Varying an antibody Fv against a Mesorhizobium GFA family protein

The starting design is an antibody Fv that sits on a GFA family protein from Mesorhizobium mainly through its three heavy-chain CDR loops, with a smaller footprint from the light chain.

Target sequence, possibly one domain of the protein: MAHDPIDTLGKATRHNMLVKAECSCGNVRYCRSADLMMVYGGGLDPLKLKFDCSRCKPQITITLLEVHPEHLPKRLMVHKPMKGPDGKIHWTTERFRG

Starting design: VH: QVQLQESGPGLVKPSETLSLTCTVSGFSIDEYVLHWVRQAPGKGLEWLGVILSEFKPHYNTPFTSRLTISVDTSKNQFSLKLSSVTAADTAVYYCARMEKKYFDHWGQGTLVTVSS VL: EIVLTQSPDFQSVTPKEKVTITCRASQSVVGNLHWYQQKPDQSPKLLIKHATTLESGIPSRFSGSGSGTDFTLTINSLEAEDAATYYCQQFENSRATFGQGTKLEIK

Predicted structure:
């Protein structure tokens, strides 16, 4: 068994992982590691990402999910961050296609 | 100290395969994405490609049939192979480190001349 | 593919003058447009990241502005050492492109 931890967005991207962010209120968001890396940097630990949930004062649980080409999730929507000219991060959603 | 160093043969014959290696120090290629960029003499910068995950290489369109980019994380090495080269492939080849969509560090570049 | 078109291709400039270089993207890159300086026989050097943010160690006479499709690099008092070729760059849709370059020379 490999014991190399996936402790950076760069490593998560190499393994084509999804980042699942689950708020204590039950709200769930999925992100591609590569999309997060483009905004937050490859050296950042994905488990230290900060996600806001406005009303529930949330505890955010972050999980890394492997995605295999032969078992792609159906109907999954991913959230994609983009840093705007104002320095703020804007989010869009799109269908996960691997 | 962050460093990138390109290496490979400076002279390649037409129709053969150009093969380059970028060796890095001061960071792990697990943490950063590396790209290949080239520049023909007197010309502008031309992006060649990147590999984001082992399943998803992204190559500039003219090179999709000839270009292979690979990563060896155990050796901290980033490699390029360009097959079936012609004189048009004569250029300085750079590896570059990407941070949040910009290239913050570049290698010195290595000139590859394609000539008989 | 997002095409970046710089203007002008070439400019001969007197020291101490203000210089502007533009970069137009064929599609919006929001604020993700970056500027590089390249002197002869050297690697490119990052000047401006995310349209407006000056890279550490770059003189304050350099500045950037713009968003969406229209971007400008400004040198507010040209120095002789600023003679170089300047490139804009973007990375959207997992693909990078560069502008064709703007060469600045000193009169």
């Amino acid at each position: 068994m490999a014991h190399d931890p996936i402790d950076t967005l760069g490593k998560a991207t190499r393994h084509n992982m999804l980042v699942k962010a689950e708020c204590s209120c039950g709200n769930v968001r999925y992100c591609r590691s590569a999309d997060l890396m483009m905004v937050y940097g490859g050296g950042l630990d994905p488990l230290k990402l900060k996600f806001d949930c406005s009303r529930c004062k949330p505890q955010i649980t972050i999980t890394l999910l492997e995605v295999h080409p032969e078992h792609l999730p159906k109907r999954l929507m991913v959230h994609k961050p983009m840093k705007g000219p104002d320095g703020k991060i804007h989010w869009t959603t799109e269908r996960f296609r691997g | 100290q962050v460093q990138l160093q390109e290496s490979g043969p400076g002279l390649v014959k037409p129709s053969e395969t150009l093969s380059l290696t970028c060796t890095v120090s001061g960071f792990s290629i697990d943490e950063y994405v590396l790209h290949w960029v080239r520049q023909a003499p007197g010309k502008g910068l031309e992006w060649l490609g990147v590999i984001l995950s082992e399943f998803k290489p992204h190559y500039n369109t003219p090179f999709t049939s000839r270009l292979t980019i690979s990563v060896d994380t155990s050796k901290n090495q980033f490699s390029l192979k360009l097959s079936s080269v012609t004189a048009a492939d004569t250029a300085v080849y750079y590896c570059a480190r990407m941070e949040k969509k910009y290239f913050d560090h570049w290698g010195q570049g290595t000139l590859v001349t394609v000539s008989s | 593919e997002i095409v970046l078109t710089q203007s002008p291709d070439f400019q001969s400039v007197t020291p101490k003058e203000k210089v502007t270089i533009t970069c137009r993207a064929s599609q919006s890159v929001v604020g993700n447009l970056h500027w590089y300086q390249q002197k002869p026989d050297q690697s490119p050097k990052l000047l401006i990241k995310h349209a407006t943010t000056l890279e550490s160690g770059i003189p304050s006479r350099f500045s950037g502005s713009g968003s969406g499709t229209d971007f400008t690099l400004t040198i507010n008092s040209l120095e002789a050492e600023d003679a170089a070729t300047y490139y804009c760059q973007q990375f959207e849709n997992s693909r990078a492109t560069f502008g064709q370059g703007t060469k600045l020379e000193i009169k």

Numbering runs sequentially along each chain rather than following an antibody scheme. Target Arg14 hydrogen-bonds to the backbones of heavy Ile29, Tyr32 and Ile51. The target's helical stretch from Met37 to Tyr40 lies against heavy Val33, Leu52 and CDR-H3, while the light chain reaches target Met82, Gly84 and Pro85. All structures and effects here are computed rather than measured, with each effect resting on a structure prediction model's score for the interface.

The first mutant is heavy K56A/M98Y. Lys56 in CDR-H2 hydrogen-bonds to the backbone of target Gly98, and Met98 in CDR-H3 rests on target Met38. The pair ranks far lower than the start and cannot be placed reliably on the target. A lost bond or crowding by tyrosine could be responsible.

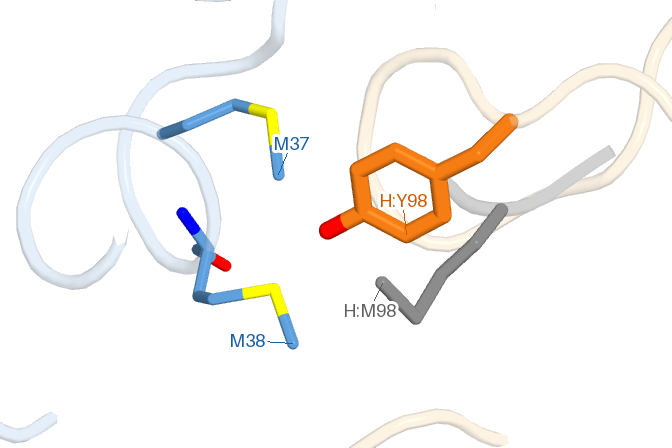
Heavy M98Y beside target Met37 and Met38, with the old side chain gray, the new one orange and target residues blue. Only one of the repeated predictions is pictured each time, with dashes for its possible hydrogen bonds; the text counts only contacts that most of the models share.

Heavy S53N changes a CDR-H2 serine that lies against target Arg14 and Asn16. The modelled interface improves, making this the running best. Asparagine keeps both contacts and adds a hydrogen bond to Asn16, probably because its amide reaches farther than a hydroxyl. Heavy Phe55 also settles against Asn16, while heavy Lys56 loses its bond to target Gly98.

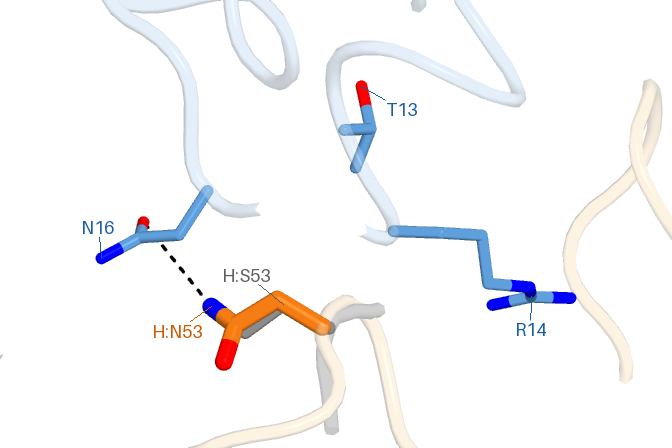
Heavy S53N with target Thr13, Arg14 and Asn16.

In the same loop, heavy F55T removes a ring that leans on target Asn16 and Pro69. The ranking is about the same, and Phe55 stays. Threonine only grazes Asn16, which suggests that the ring's packing contributes little.

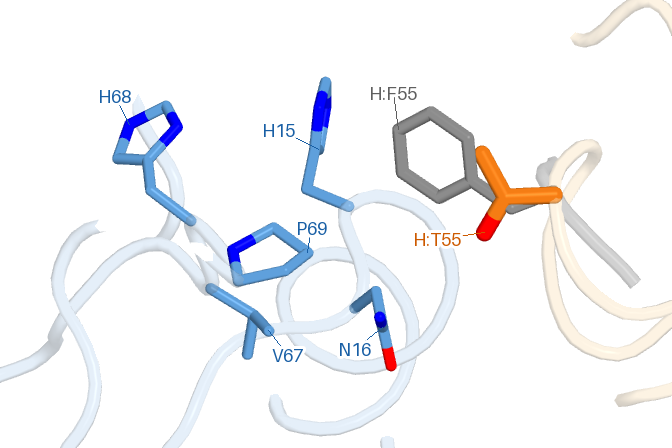
Heavy F55T near target Asn16, His68 and Pro69.

Heavy L52H/K100M alters Leu52, which contacts target Met38 in the starting design, and CDR-H3 Lys100, which lies along target Met38 to Gly41. This mutant is predicted to bind far worse. It has no trustworthy pose, and this result alone cannot divide the blame.

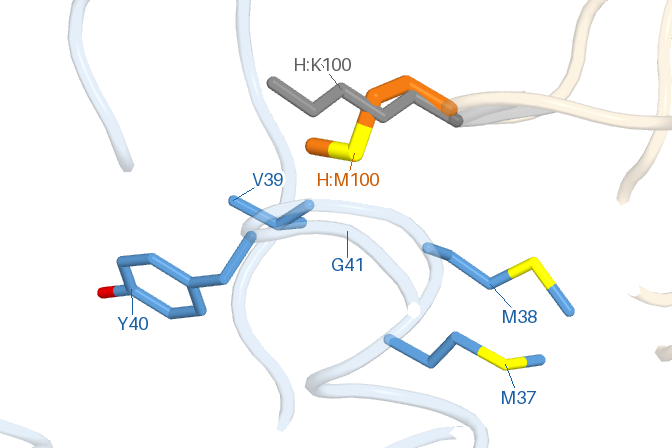
Heavy K100M overlaid on the earlier pose, with target Met37 to Gly41.

Heavy V33L/N53S enlarges the CDR-H1 valine touching target Met37 and removes the asparagine bonded to target Asn16. By the score it is far inferior, and its placement is uncertain. Returning to serine presumably gives up the earlier gain, and leucine may also fit poorly against Met37.

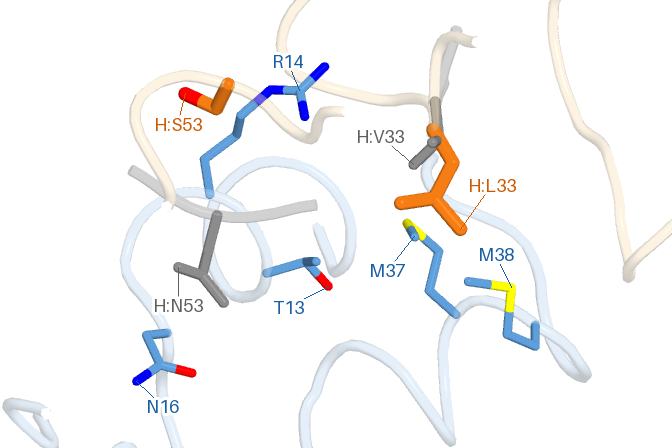
Heavy V33L/N53S overlaid on the earlier pose, with target Arg14, Asn16 and Met37.

Heavy K100M now comes alone, replacing the lysine along target Met38 to Gly41. It ranks higher and joins S53N in the running best. Methionine covers the same residues, so an uncharged chain may simply suit this largely nonpolar patch. CDR-H2 also adjusts: Asn53 bonds to the backbone of target Thr13, Lys56 bonds to target Asn16 while nearing the like-charged target Arg32, and Glu54 loses a backbone bond to target Arg14. The result points to L52H as the likely problem in the earlier pair.

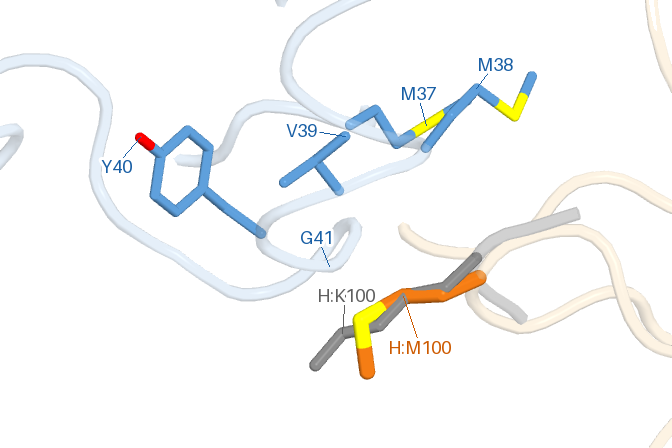
Heavy K100M with target Met38, Val39, Tyr40 and Gly41.

Heavy F55D puts an acid in place of the ring on target Asn16 and Pro69. The modelled interface deteriorates sharply, leaving no dependable pose. Since threonine is tolerated, the charge is a likelier cause than the missing ring.

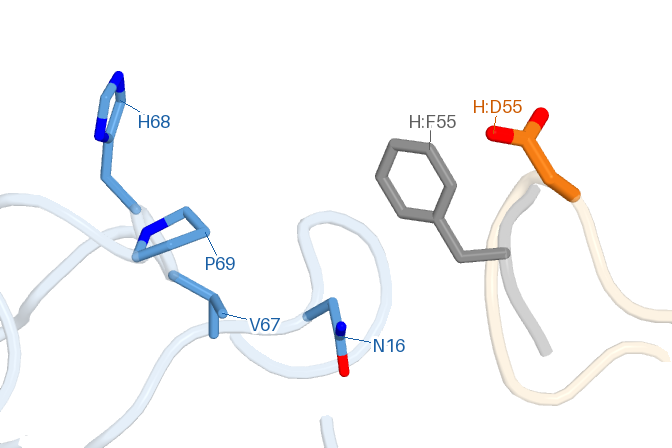
Heavy F55D near target Asn16, Val67, His68 and Pro69.

Heavy L52E replaces a leucine whose backbone now hydrogen-bonds to target Arg14. The mutation is expected to hurt badly, and the Fv finds no convincing position. Glutamate could offer the same backbone bond, so leucine's side chain may matter for shaping the loop or suiting the nonpolar surroundings near target Met38.

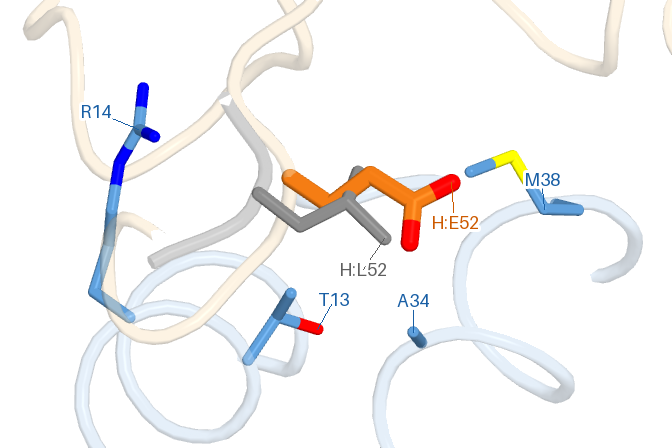
Heavy L52E overlaid on the earlier pose, with target Arg14, Ala34 and Met38.

Heavy E31G/I51V shortens CDR-H1 Glu31, which touches target Thr8, and CDR-H2 Ile51, whose backbone bonds to target Arg14. The mutant ranks lower. Gly31 merely brushes the target around Thr8 and Lys11, Val51 scarcely reaches Arg14, and heavy Leu52, Asn53 and Lys56 lose hydrogen bonds. Either mutation might have loosened the loops.

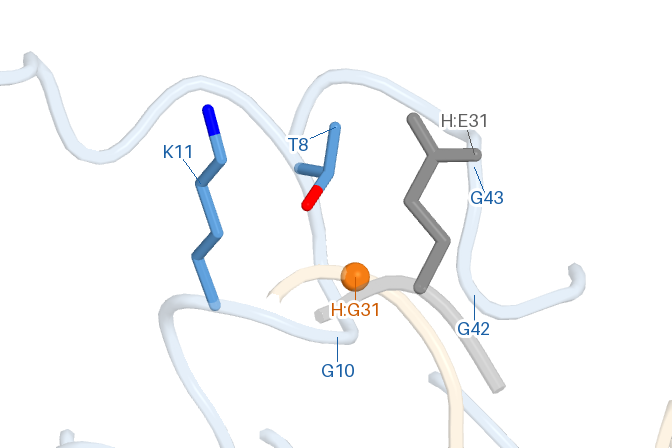
Heavy E31G with target Thr8, Gly10 and Lys11.

Heavy E31D/light F91I changes the same glutamate on target Thr8, along with a CDR-L3 phenylalanine on target Met38. Predicted binding is better, and both mutations enter the running best. Asp31 hydrogen-bonds to Thr8 and forms a salt bridge with target Lys11, whereas Ile91 makes no consistent contact. The shorter acid seems better placed, although neither mutation is tested alone.

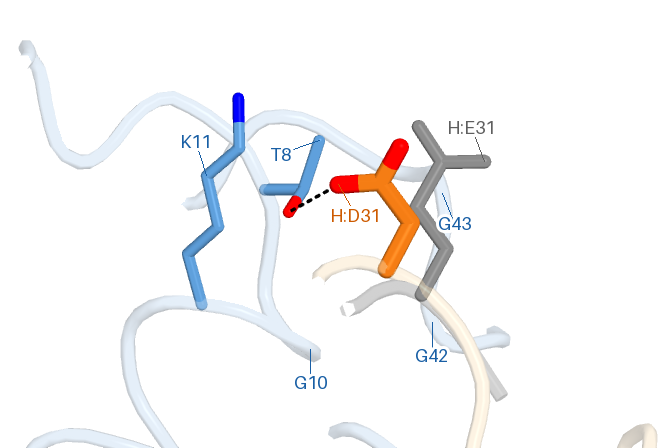
Heavy E31D with target Thr8, Gly10 and Lys11.

Heavy F55E replaces the ring that now spans target Asn16, His68 and Pro69. It ranks far lower, with no reliable pose. Both acids thus fare poorly here, perhaps because a carboxylate sheds water without finding a compensating partner.

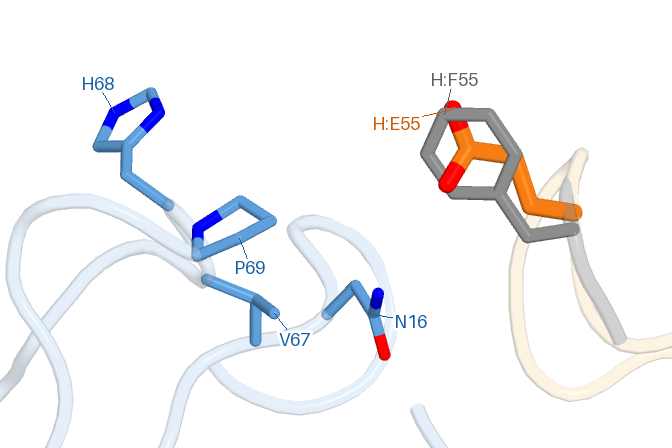
Heavy F55E near target Asn16, His68 and Pro69.

Heavy V33E/light N32I changes the valine on target Met37 and a CDR-L1 asparagine that skims target Met82 and Lys83. The pair is far inferior by the score, and its contacts cannot be read with confidence. A charge against Met37 is a plausible cause, though the light mutation may contribute.

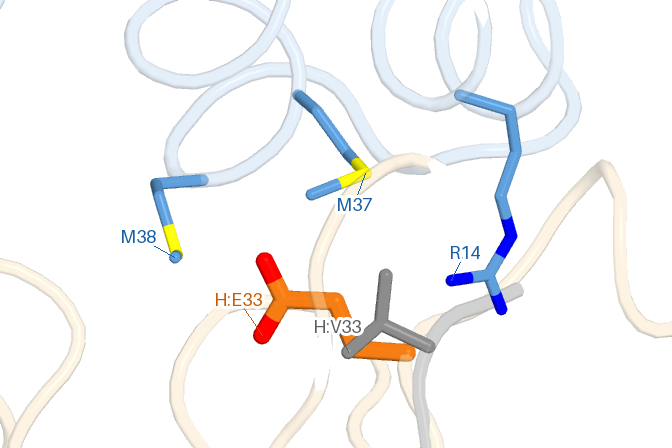
Heavy V33E overlaid on the earlier pose, with target Arg14, Met37 and Met38.

Heavy D30H/K56V replaces Asp30, which lies against target Lys11 and shares a backbone hydrogen bond with it, and Lys56, which bonds to target Asn16. Much worse binding is predicted, without a settled pose. Valine cannot make lysine's side-chain bond, and histidine may disturb CDR-H1, but the effects cannot be separated.

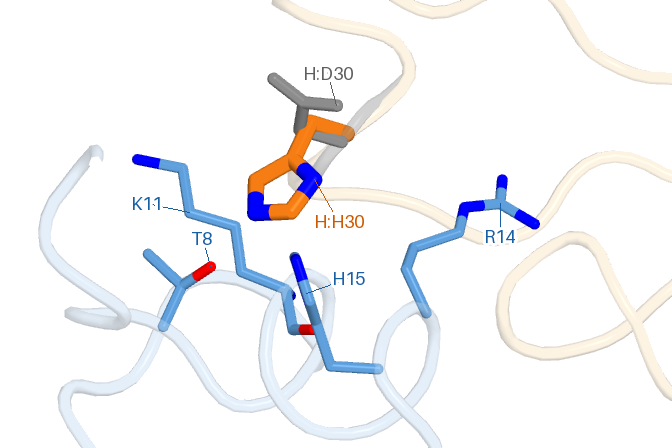
Heavy D30H overlaid on the earlier pose, with target Lys11, Arg14 and His15.

Light N93L swaps a CDR-L3 asparagine that only just reaches target Lys80. The ranking hardly moves, so the running best stands. Leucine's contact is equally faint, as might be expected at the rim of an interface.

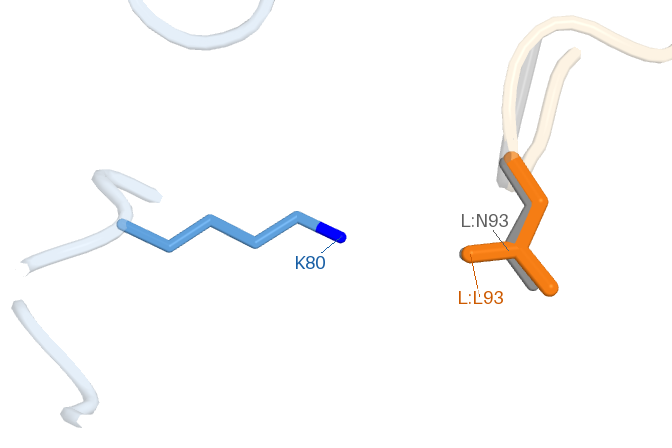
Light N93L beside target Lys80.

Heavy D31L exchanges the aspartate bonded to target Thr8 and Lys11 for a nonpolar residue of similar shape. The modelled interface deteriorates greatly. Leucine still touches Thr8, but the hydrogen bond and salt bridge vanish, as does the packing of heavy Asp30 on Lys11 and heavy Phe55 on target Pro69. Light Asn32 gains a bond to the backbone of target Lys83, and light Glu92 a salt bridge to target Lys80, without making up the loss. This supports a real role for the carboxylate of Asp31.

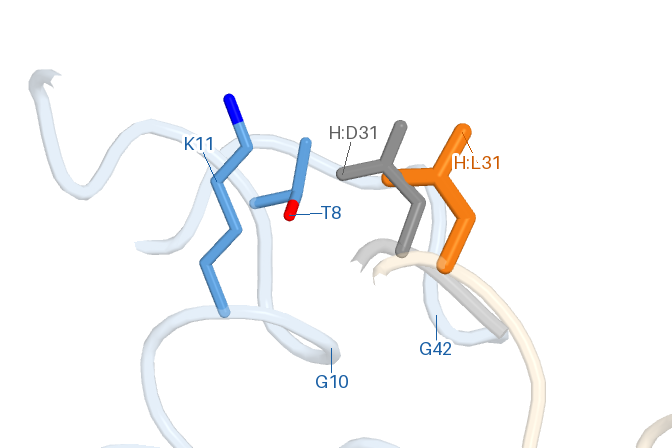
Heavy D31L with target Thr8, Gly10 and Lys11.

Light V30Y/G31A enlarges two CDR-L1 residues: Val30 rests on target Met82 and Gly84, and Gly31 grazes target Lys83 and Pro85. The mutant ranks about level and is not kept. Tyr30 holds only Met82 while Ala31 meets Pro85, in what looks like an even trade.

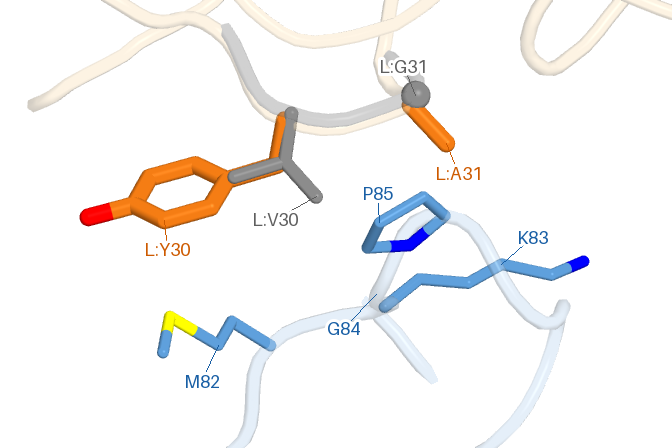
Light V30Y/G31A with target Met82 to Pro85.

Heavy Y32Q/L52H alters two residues whose backbones bond to target Arg14. Together the mutations are expected to hurt severely, and no credible pose emerges. The original side chains may hold those backbones in place, which would fit the other losses seen on replacing Leu52.

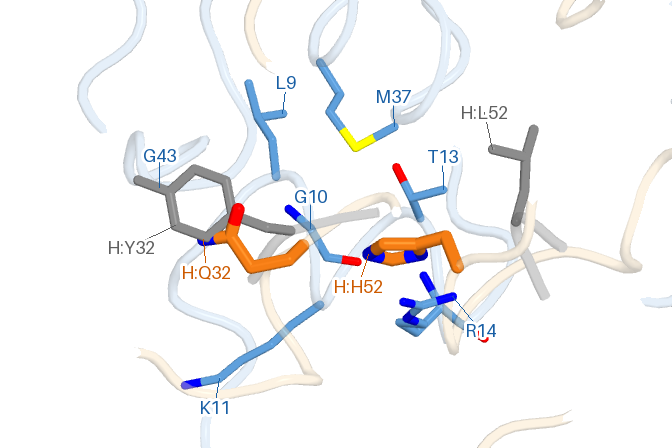
Heavy Y32Q/L52H overlaid on the earlier pose, with target Thr13, Arg14 and Met37.

The best design overall carries heavy E31D/S53N/K100M and light F91I. It ranks far higher than the start, and its interface is predicted with confidence.

Final design: VH: QVQLQESGPGLVKPSETLSLTCTVSGFSIDDYVLHWVRQAPGKGLEWLGVILNEFKPHYNTPFTSRLTISVDTSKNQFSLKLSSVTAADTAVYYCARMEMKYFDHWGQGTLVTVSS VL: EIVLTQSPDFQSVTPKEKVTITCRASQSVVGNLHWYQQKPDQSPKLLIKHATTLESGIPSRFSGSGSGTDFTLTINSLEAEDAATYYCQQIENSRATFGQGTKLEIK

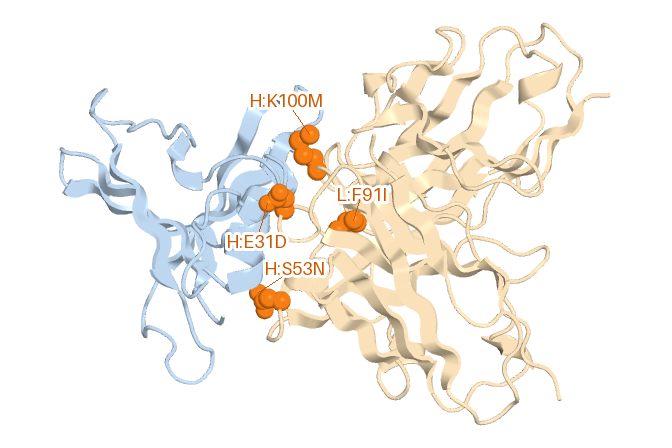
The final complex, with the target pale blue, the binder pale orange and side chains that differ from the start as orange spheres.

Against this target, the predictions favor heavy CDR-H1 and CDR-H2 loops that hold target Arg14 through their backbones, flanked by short polar side chains: aspartate at heavy 31 for target Thr8 and Lys11, and asparagine at heavy 53 for target Thr13 and Asn16. Along target Met37 to Tyr40 they favor nonpolar packing, with methionine at heavy 100. Heavy Leu52 is best kept, and probably Val33 and Met98 too, although those two are changed only in pairs.

The predictions disfavor acids at heavy 52 and 55, leucine at heavy 31 and, less certainly, histidine at heavy 52 or an acid at heavy 33. Heavy 55 tolerates threonine, and light 30, 31 and 93 accept the mutations tried with little change in predicted binding.